The target is a VOC family protein from Timonella senegalensis. Its binding site spans helices, strands and loops, with aromatic and other nonpolar side chains alongside charged ones. The binder is a nanobody (VHH).

Target sequence: MRHPPLQLRSKNGTQLSDCLDCTLPHELAQWWAKTLGRDVEPQDAEFIASMISKGFAREDETMQFNGALVWKSGAALTATATSPRLLFQEVPESKKVKNRLHLDVYVEEGTLDQAKDDLLERGATFMHRGSQGPHHWYTFQDPEGNEFCVAER

Starting binder: DVQLQESGGGSVQAGGSLTLSCTASGLITSLTIMGWYRQAPGKERELIATIASSGTAAYKDSVQGRFIITRDNTGDNTKSTVTLQMNRLKPEDTAVYYCNTFDFLRLRETWGQGTRVTVSS

Here is the predicted structure of the unmutated complex.
Amino acid sequence: MRHPPLQLRSKNGTQLSDCLDCTLPHELAQWWAKTLGRDVEPQDAEFIASMISKGFAREDETMQFNGALVWKSGAALTATATSPRLLFQEVPESKKVKNRLHLDVYVEEGTLDQAKDDLLERGATFMHRGSQGPHHWYTFQDPEGNEFCVAER
Amino acid sequence: DVQLQESGGGSVQAGGSLTLSCTASGLITSLTIMGWYRQAPGKERELIATIASSGTAAYKDSVQGRFIITRDNTGDNTKSTVTLQMNRLKPEDTAVYYCNTFDFLRLRETWGQGTRVTVSS
Repeated sequence: MRHPPLQLRSKNGTQLSDCLDCTLPHELAQWWAKTLGRDVEPQDAEFIASMISKGFAREDETMQFNGALVWKSGAALTATATSPRLLFQEVPESKKVKNRLHLDVYVEEGTLDQAKDDLLERGATFMHRGSQGPHHWYTFQDPEGNEFCVAER
Repeated sequence: DVQLQESGGGSVQAGGSLTLSCTASGLITSLTIMGWYRQAPGKERELIATIASSGTAAYKDSVQGRFIITRDNTGDNTKSTVTLQMNRLKPEDTAVYYCNTFDFLRLRETWGQGTRVTVSS
């Protein structure tokens, strides 16, 4: 069995993989990796270089990011036991309307207000505070304007 | 996702030629490699030819010089057709031939249903 897709190898039902369309996938992946406490998936610079030398890929399909050769069109956060792989994919279209799907981020350490302050310092945009009963959350946009919510569990 | 439509199989005498075709539609990107595998009776499925979106091809040694893979991305960017021209066919080329796509970034692979090729001596 050669190069089996990770999603297609499960015998326990349907698997999920996430993708977020964006303008700067490596920068946004790094931002979200820090926000979620997850790892950026390493890309194989030797493999990428070999694809170029063999003519399977062009140099303009790659870039340098933090001193490493990477594919220009995407970056990903590695899957964990509880979260699927999150792909950040370059698209030519800018965001024009509110996203119909967004992430809910739960604070595991510290307070919600500390998380808000940290996000603002890292370039997120505060949108509003929401509440339902005694519970409240903050709605933000990430550096590319994607809406997400932050709440305590 | 990618959908594959295969055609072109059949029976031929040794020394003859056949052309297989595979049309892929859906999420096709510049990082999608297309190719052909084959599985002879009682044997493992083996990769025989690949082609990048650029048209650059690679072949298994046993088919090099006899098989020619080409790729046509005609129309919009949502379809690709891959053709495998099989020349100077031998009885050992008898197999089910499968079209395959693989996207390096999305880590997604799609298989065709398979097309039977029989080469009689």

Residues are numbered sequentially along each chain, not by an antibody scheme. At the start, the binder's CDR1 meets the target's Glu61 and Trp71, CDR2 lies against Gly55 and Phe56, and CDR3 reaches Phe47, Met51, Gly74, Arg85, Leu87 and Gln89. Every structure and binding effect here is computed rather than measured.

## Trial 1: position 33

The binder's Ile33, in CDR1, only grazes the target's Phe56. Does Ile33→Leu strengthen predicted binding?

Prediction: Yes, it strengthens binding, and the change is kept. Leu33 packs against Phe56, and the binder's Leu31 gains contact with the target's Glu61. Leucine branches farther from the backbone, which probably helps it reach the ring.

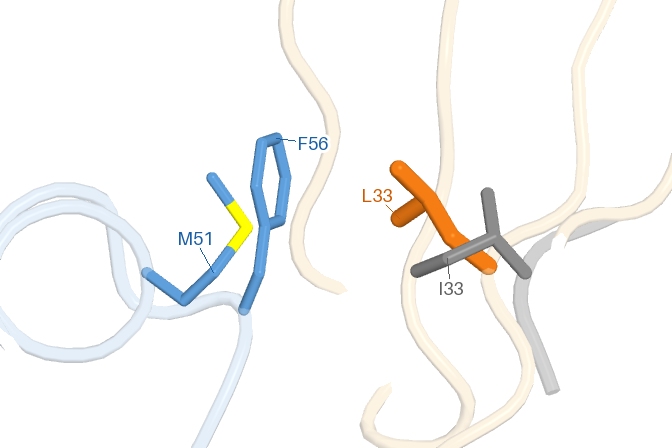
Ile33→Leu beside Met51 and Phe56, with the old side chain gray, the new one orange and target residues blue. The close-ups each come from a single predicted structure, whose polar contacts are dashed; the text follows the consensus of the predictions, so the two can differ.

## Trial 2: positions 58 and 104

In CDR2, Ala58 rests on the target's Phe56, while Phe104 in CDR3 contacts the target's Phe47, Met51 and Trp71. Is Ala58→Glu with Phe104→Val a predicted upgrade over the best design so far?

Prediction: Yes, it's an upgrade, and both changes carry forward. Glu58 keeps Phe56 and adds packing and a salt bridge with the target's Lys54. Val104 reaches the same partners with less bulk. Charge pairing or a closer fit could explain the gain, but neither change is tested alone.

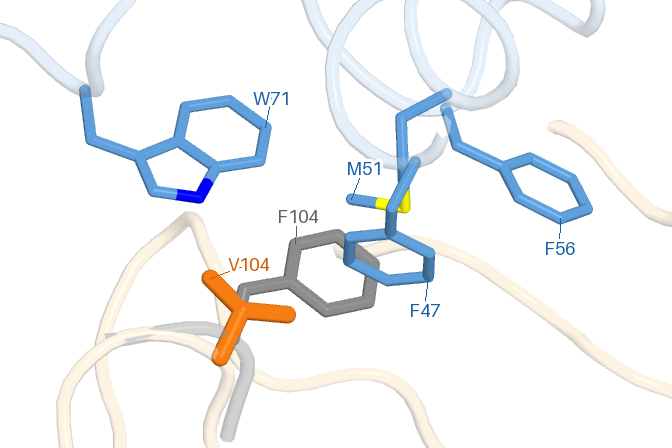
Phe104→Val with the target's Phe47, Met51, Phe56 and Trp71.

## Trial 3: positions 33 and 102

Leu33 now lies against the target's Met51 and Phe56, and Phe102 in CDR3 just brushes its Phe47. Does the Leu33→Trp, Phe102→Ile variant enhance predicted binding?

Prediction: No, it greatly reduces binding, and both changes are dropped. The pose shifts: Trp33 adds the target's Pro4 and Phe47, Ile102 meets His3 and Leu6, and the binder's Val104 loses Phe47. Tryptophan may crowd the interface, though either change could be responsible.

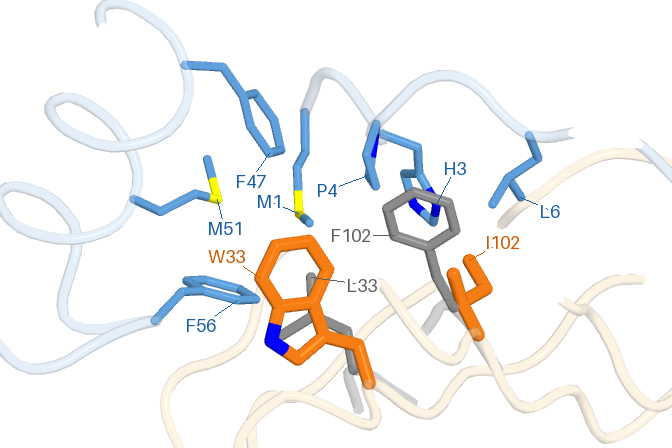
Leu33→Trp and Phe102→Ile with the target's His3, Pro4, Leu6, Phe47, Met51 and Phe56.

## Trial 4: position 56

Thr56 in CDR2 packs against the target's Gly55 and Phe56 and hydrogen-bonds to the Gly55 backbone. Does Thr56→Val strengthen predicted binding?

Prediction: No, binding stays about the same, so threonine remains. Valine has a similar shape and preserves the packing without the hydrogen bond, suggesting that the hydroxyl contributes little overall.

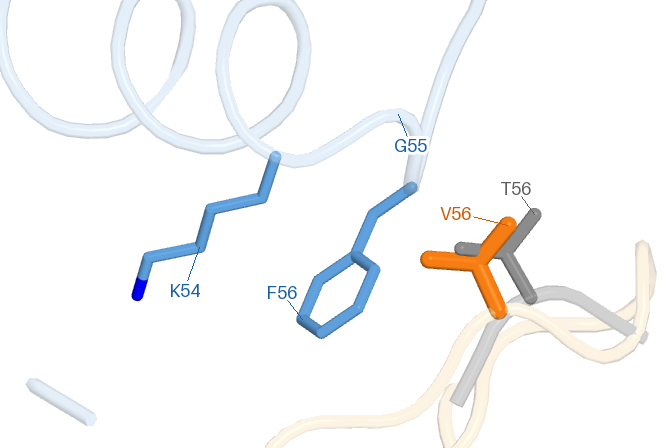
Thr56→Val beside the target's Lys54, Gly55 and Phe56.

## Trial 5: position 105

Leu105 in CDR3 nestles against the target's Trp71, Ser73 and Gly74, and its backbone hydrogen-bonds to Arg85. Is Leu105→Arg a predicted upgrade?

Prediction: No, it's a large downgrade, and leucine stays. The binder adopts a different pose, where Arg105 hydrogen-bonds to the target's Gln89. A long, charged side chain probably cannot settle into the space leucine fills.

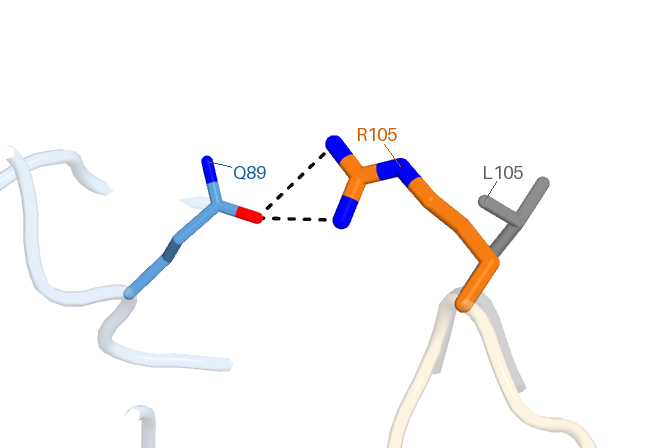
Leu105→Arg near the target's Gln89, with the old binder laid onto the new pose.

## Trial 6: position 105

Leu105 still sits against the target's Trp71, Ser73 and Gly74. Does the Leu105→Tyr variant enhance predicted binding?

Prediction: No, it sharply reduces binding and is discarded. No reliable pose emerges, so tyrosine's contacts are unknown. Together with the arginine result, this suggests that the spot suits a compact, nonpolar side chain.

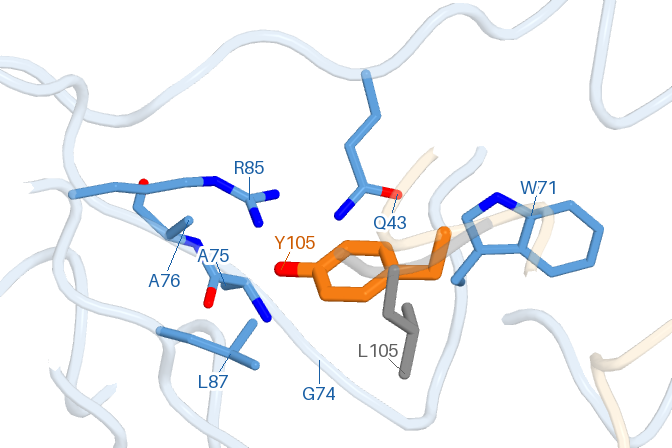
Leu105→Tyr with the target's Trp71, Gly74, Arg85 and Leu87.

## Trial 7: position 28

Ile28 in CDR1 has no lasting contact with the target. Does Ile28→Arg strengthen predicted binding?

Prediction: Yes, it strengthens binding greatly, and this becomes the best design so far. The backbone of Arg28 hydrogen-bonds to the target's Gln89, and the binder's Leu105 now packs on Leu87 and Gln89, while its Ser30 loses a hydrogen bond to Glu61. The loops may sit more favorably, but these contacts do not explain why arginine in particular helps.

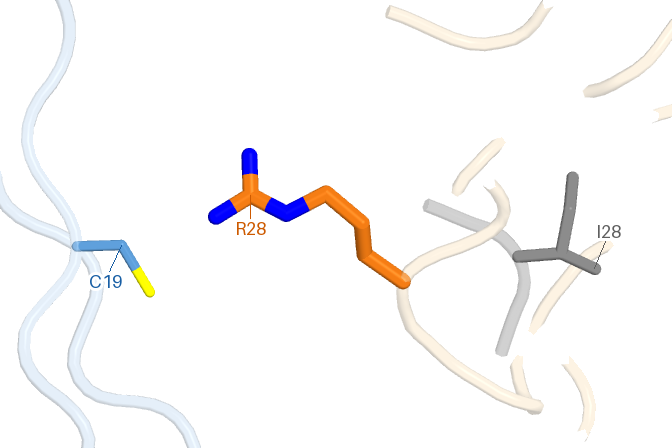
Ile28→Arg near the target's Cys19.

## Trial 8: position 31

Leu31 in CDR1 leans on the target's Trp71. Is Leu31→Trp a predicted upgrade over the best design so far?

Prediction: No, it's a steep downgrade and is set aside. Trp31 keeps Trp71 and adds the target's Ala57 and Glu61. However, the binder's Arg28 loses its bond to Gln89, and Leu105 loses Gly74 and Leu87. The large ring seems to win local contacts by disturbing others.

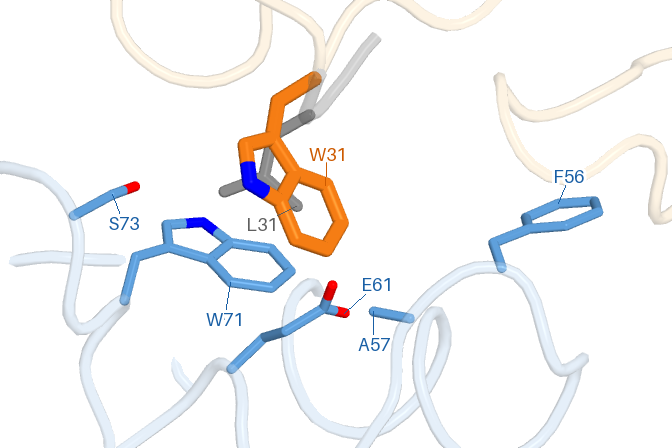
Leu31→Trp among the target's Phe56, Ala57, Glu61, Trp71 and Ser73.

## Trial 9: position 104

Val104 packs against the target's Phe47 and Trp71. Does the Val104→Asn variant enhance predicted binding?

Prediction: No, it reduces binding substantially, so valine stays. Asn104 only skims Phe47, Met51 and Trp71, and the binder's Leu33 and Thr50 lose the target's Phe56. A polar amide is probably a poor match for this greasy patch.

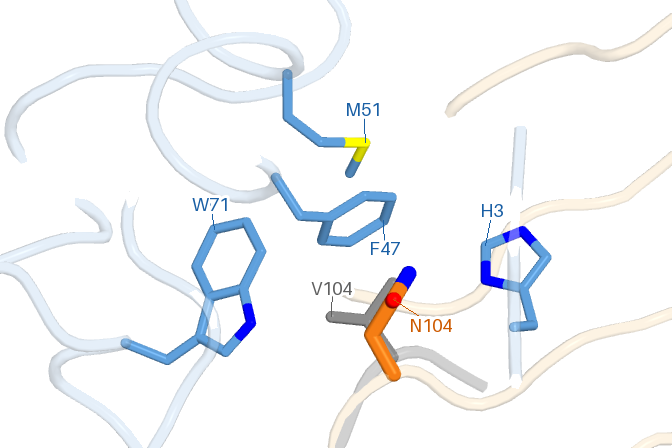
Val104→Asn with the target's Phe47, Met51 and Trp71.

## Trial 10: position 107

Leu107 in CDR3 makes only glancing contact with the target's Glu41 and Arg85. Does Leu107→Val strengthen predicted binding?

Prediction: No, binding is about the same, and leucine is retained. Val107 still grazes Arg85. With so little contact either way, shortening this side chain probably costs little.

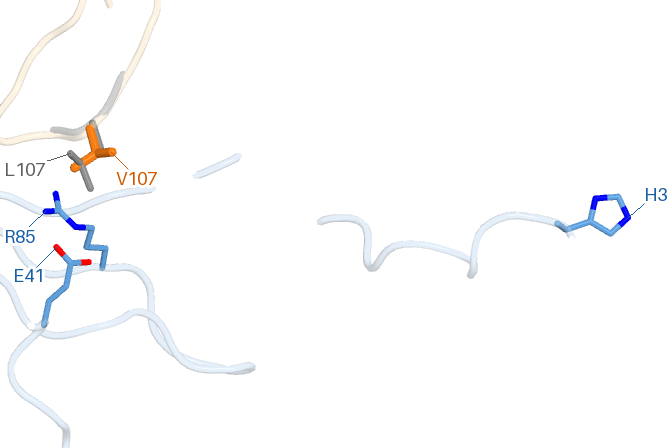
Leu107→Val near the target's His3, Glu41 and Arg85.

## Trial 11: positions 28 and 31

Arg28 bonds through its backbone to the target's Gln89, and Leu31 contacts its Trp71. Is Arg28→Ile with Leu31→Ser a predicted upgrade?

Prediction: No, it's a major downgrade, and neither change is kept. Ile28 has no stable partner, and Ser31 only brushes the target's Ser73 and Gln89. The pose shifts, taking the binder's Leu33 off Met51 and Phe56. Undoing the gain of trial 7 probably contributes, so serine's own effect is unclear.

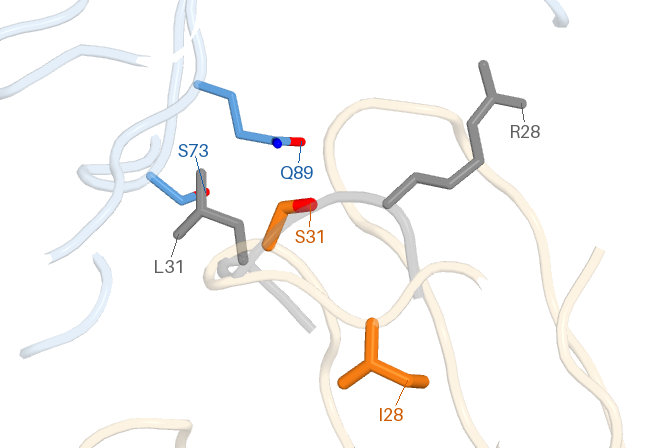
Arg28→Ile and Leu31→Ser with the target's Ser73 and Gln89, the old binder laid onto the new pose.

## Trial 12: position 56

With Arg28 in place, Thr56 still packs on the target's Gly55 and Phe56 and bonds to the Gly55 backbone. Does the Thr56→Val variant enhance predicted binding in this setting?

Prediction: No, binding is essentially unaltered, and threonine stays. Valine again keeps the packing and gives up the hydrogen bond, supporting the idea that the hydroxyl is dispensable.

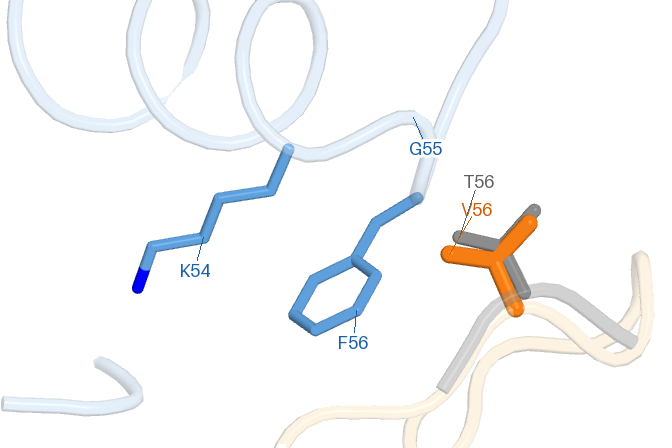
Thr56→Val with the target's Lys54, Gly55 and Phe56.

## Trial 13: position 106

Arg106 in CDR3 lies on the target's Leu87 and hydrogen-bonds to its Gln89. Does Arg106→Lys strengthen predicted binding?

Prediction: No, binding gets weaker, so arginine remains. Lys106 keeps Leu87 and gains a bond from its backbone to the target's Arg85, but loses Gln89. Both side chains are positive, so arginine's reach and hydrogen-bonding geometry probably make the difference.

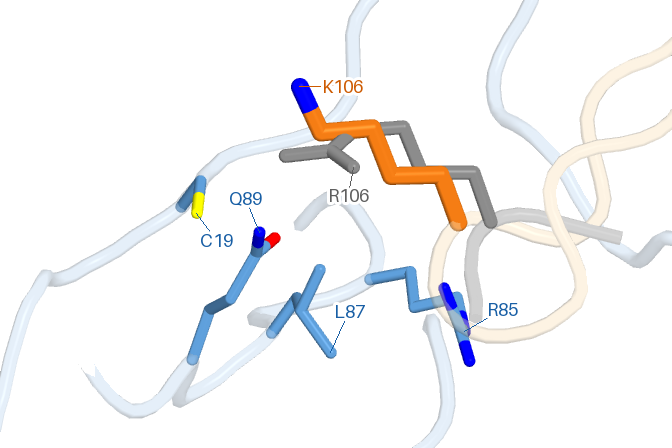
Arg106→Lys among the target's Cys19, Arg85, Leu87 and Gln89.

## Trial 14: position 102

Phe102 now rests against the target's Arg2. Is Phe102→Tyr a predicted upgrade over the best design so far?

Prediction: No, it's a sideways move and is not adopted. Tyr102 leaves Arg2 and grazes the target's Phe47, while the binder's Val104 gains Met51 and Leu107 gains Arg85. Either aromatic ring appears acceptable here.

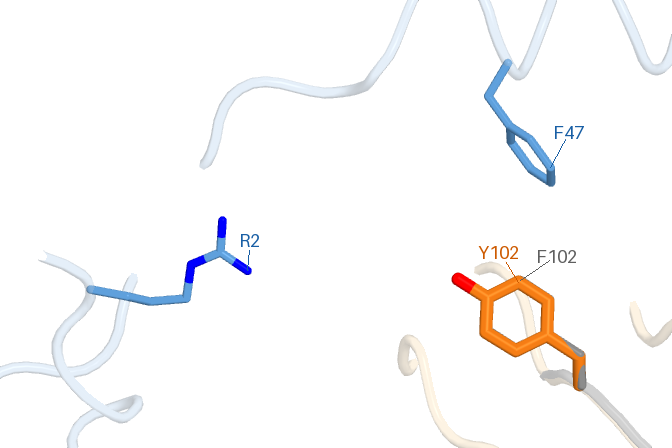
Phe102→Tyr with the target's Arg2 and Phe47.

## Trial 15: position 104

Val104 remains against the target's Phe47 and Trp71. Does the Val104→Gly variant enhance predicted binding?

Prediction: No, it reduces binding severely and is rejected. Gly104 holds no steady contact, and the binder's Leu33, Glu58 and Leu105 lose packing on Phe56, Lys54 and Trp71, respectively. As with asparagine, removing nonpolar bulk here seems to loosen the surrounding interface.

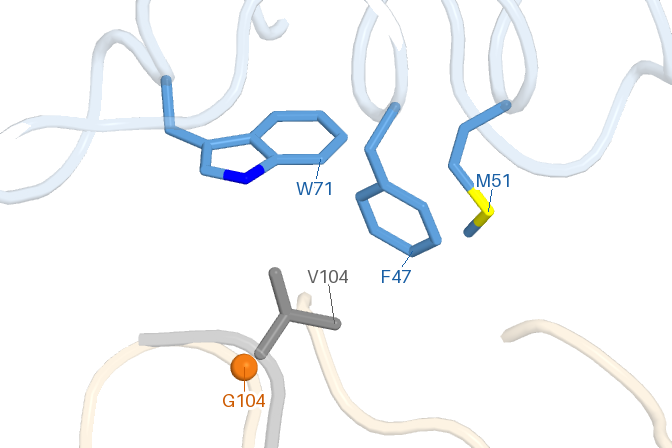
Val104→Gly beside the target's Phe47, Met51 and Trp71.

## Trial 16: position 102

Phe102 packs against the target's positively charged Arg2. Does Phe102→Glu strengthen predicted binding?

Prediction: No, binding gets weaker, and phenylalanine stays. Glu102 both packs on Arg2 and forms a salt bridge with it, so the contacts do not explain the loss. Since tyrosine is tolerated, the ring may be worth more than the charge pair.

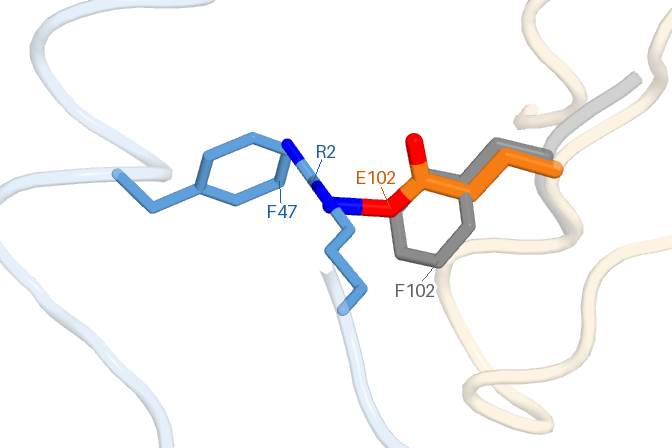
Phe102→Glu near the target's Arg2 and Phe47.

## Trial 17: positions 33 and 104

Leu33 contacts the target's Met51 and Phe56, and Val104 its Phe47 and Trp71. Is Leu33→Phe with Val104→Ile a predicted upgrade?

Prediction: No, it's a large downgrade, and both are dropped. The pose shifts, Phe33 adds the target's Pro4, and Ile104 trades Phe47 for Met51. The binder's Thr50 comes off Phe56, and Glu58 stops packing on Lys54. The extra bulk may overfill this region, though the two effects cannot be separated.

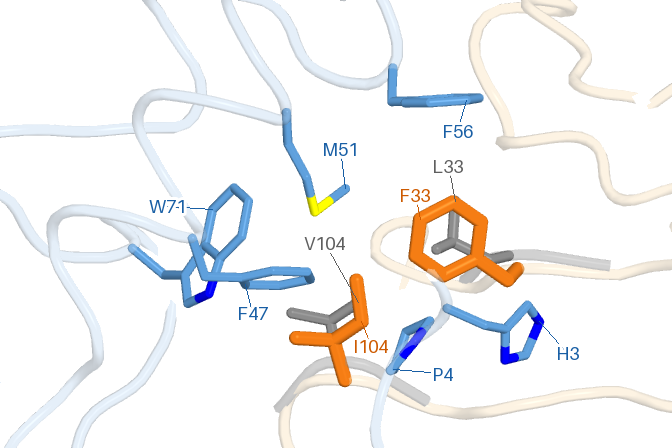
Leu33→Phe and Val104→Ile with the target's Pro4, Phe47, Met51, Phe56 and Trp71.

## Trial 18: position 31

Leu31 packs against the target's Trp71. Does the Leu31→Ile variant enhance predicted binding?

Prediction: No, it reduces binding, so leucine stays. Ile31 keeps Trp71 and adds the target's Glu61, which leaves the loss unexplained by contacts. Branching next to the backbone may suit this loop less well.

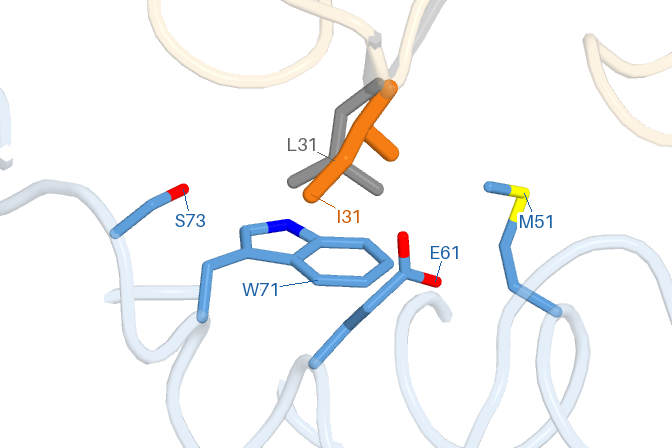
Leu31→Ile among the target's Met51, Glu61, Trp71 and Ser73.

## The final design

The best design overall comes from trial 7 and carries Ile28→Arg, Ile33→Leu, Ala58→Glu and Phe104→Val. It is predicted to bind far better than the starting nanobody, with a confidently modelled interface.

Final binder: DVQLQESGGGSVQAGGSLTLSCTASGLRTSLTLMGWYRQAPGKERELIATIASSGTAEYKDSVQGRFIITRDNTGDNTKSTVTLQMNRLKPEDTAVYYCNTFDVLRLRETWGQGTRVTVSS

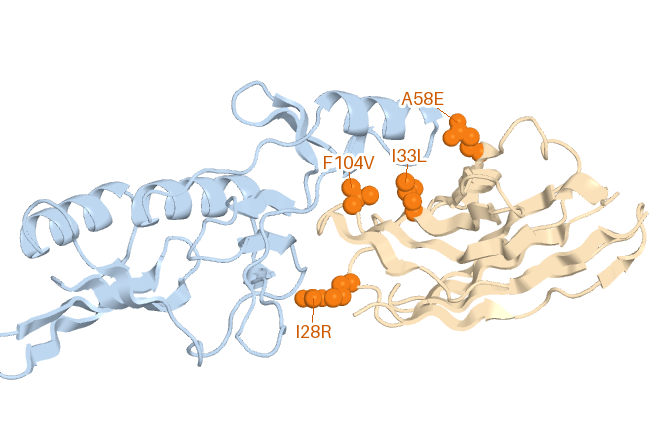
The final complex, with the target pale blue, the binder pale orange and side chains that differ from the start as orange spheres.

## What this target wants

The predictions favor moderately sized, nonpolar side chains against the target's Phe47, Met51, Phe56 and Trp71: leucine at binder positions 31, 33 and 105, and valine at 104. Around this core, they favor Arg28 and Arg106, both bonded to the target's Gln89, and an aromatic ring at 102. Glu58 pairs with the target's Lys54, although its benefit is seen only together with Val104. Positions 56 and 107 tolerate valine without gaining from it.

The predictions argue against tryptophan or isoleucine at 31, asparagine or glycine at 104, arginine or tyrosine at 105, lysine at 106 and glutamate at 102. Aromatic rings at 33 also look risky, though they appear only in paired changes. Throughout, preserving the fit of the core does more for predicted binding than simply adding contacts.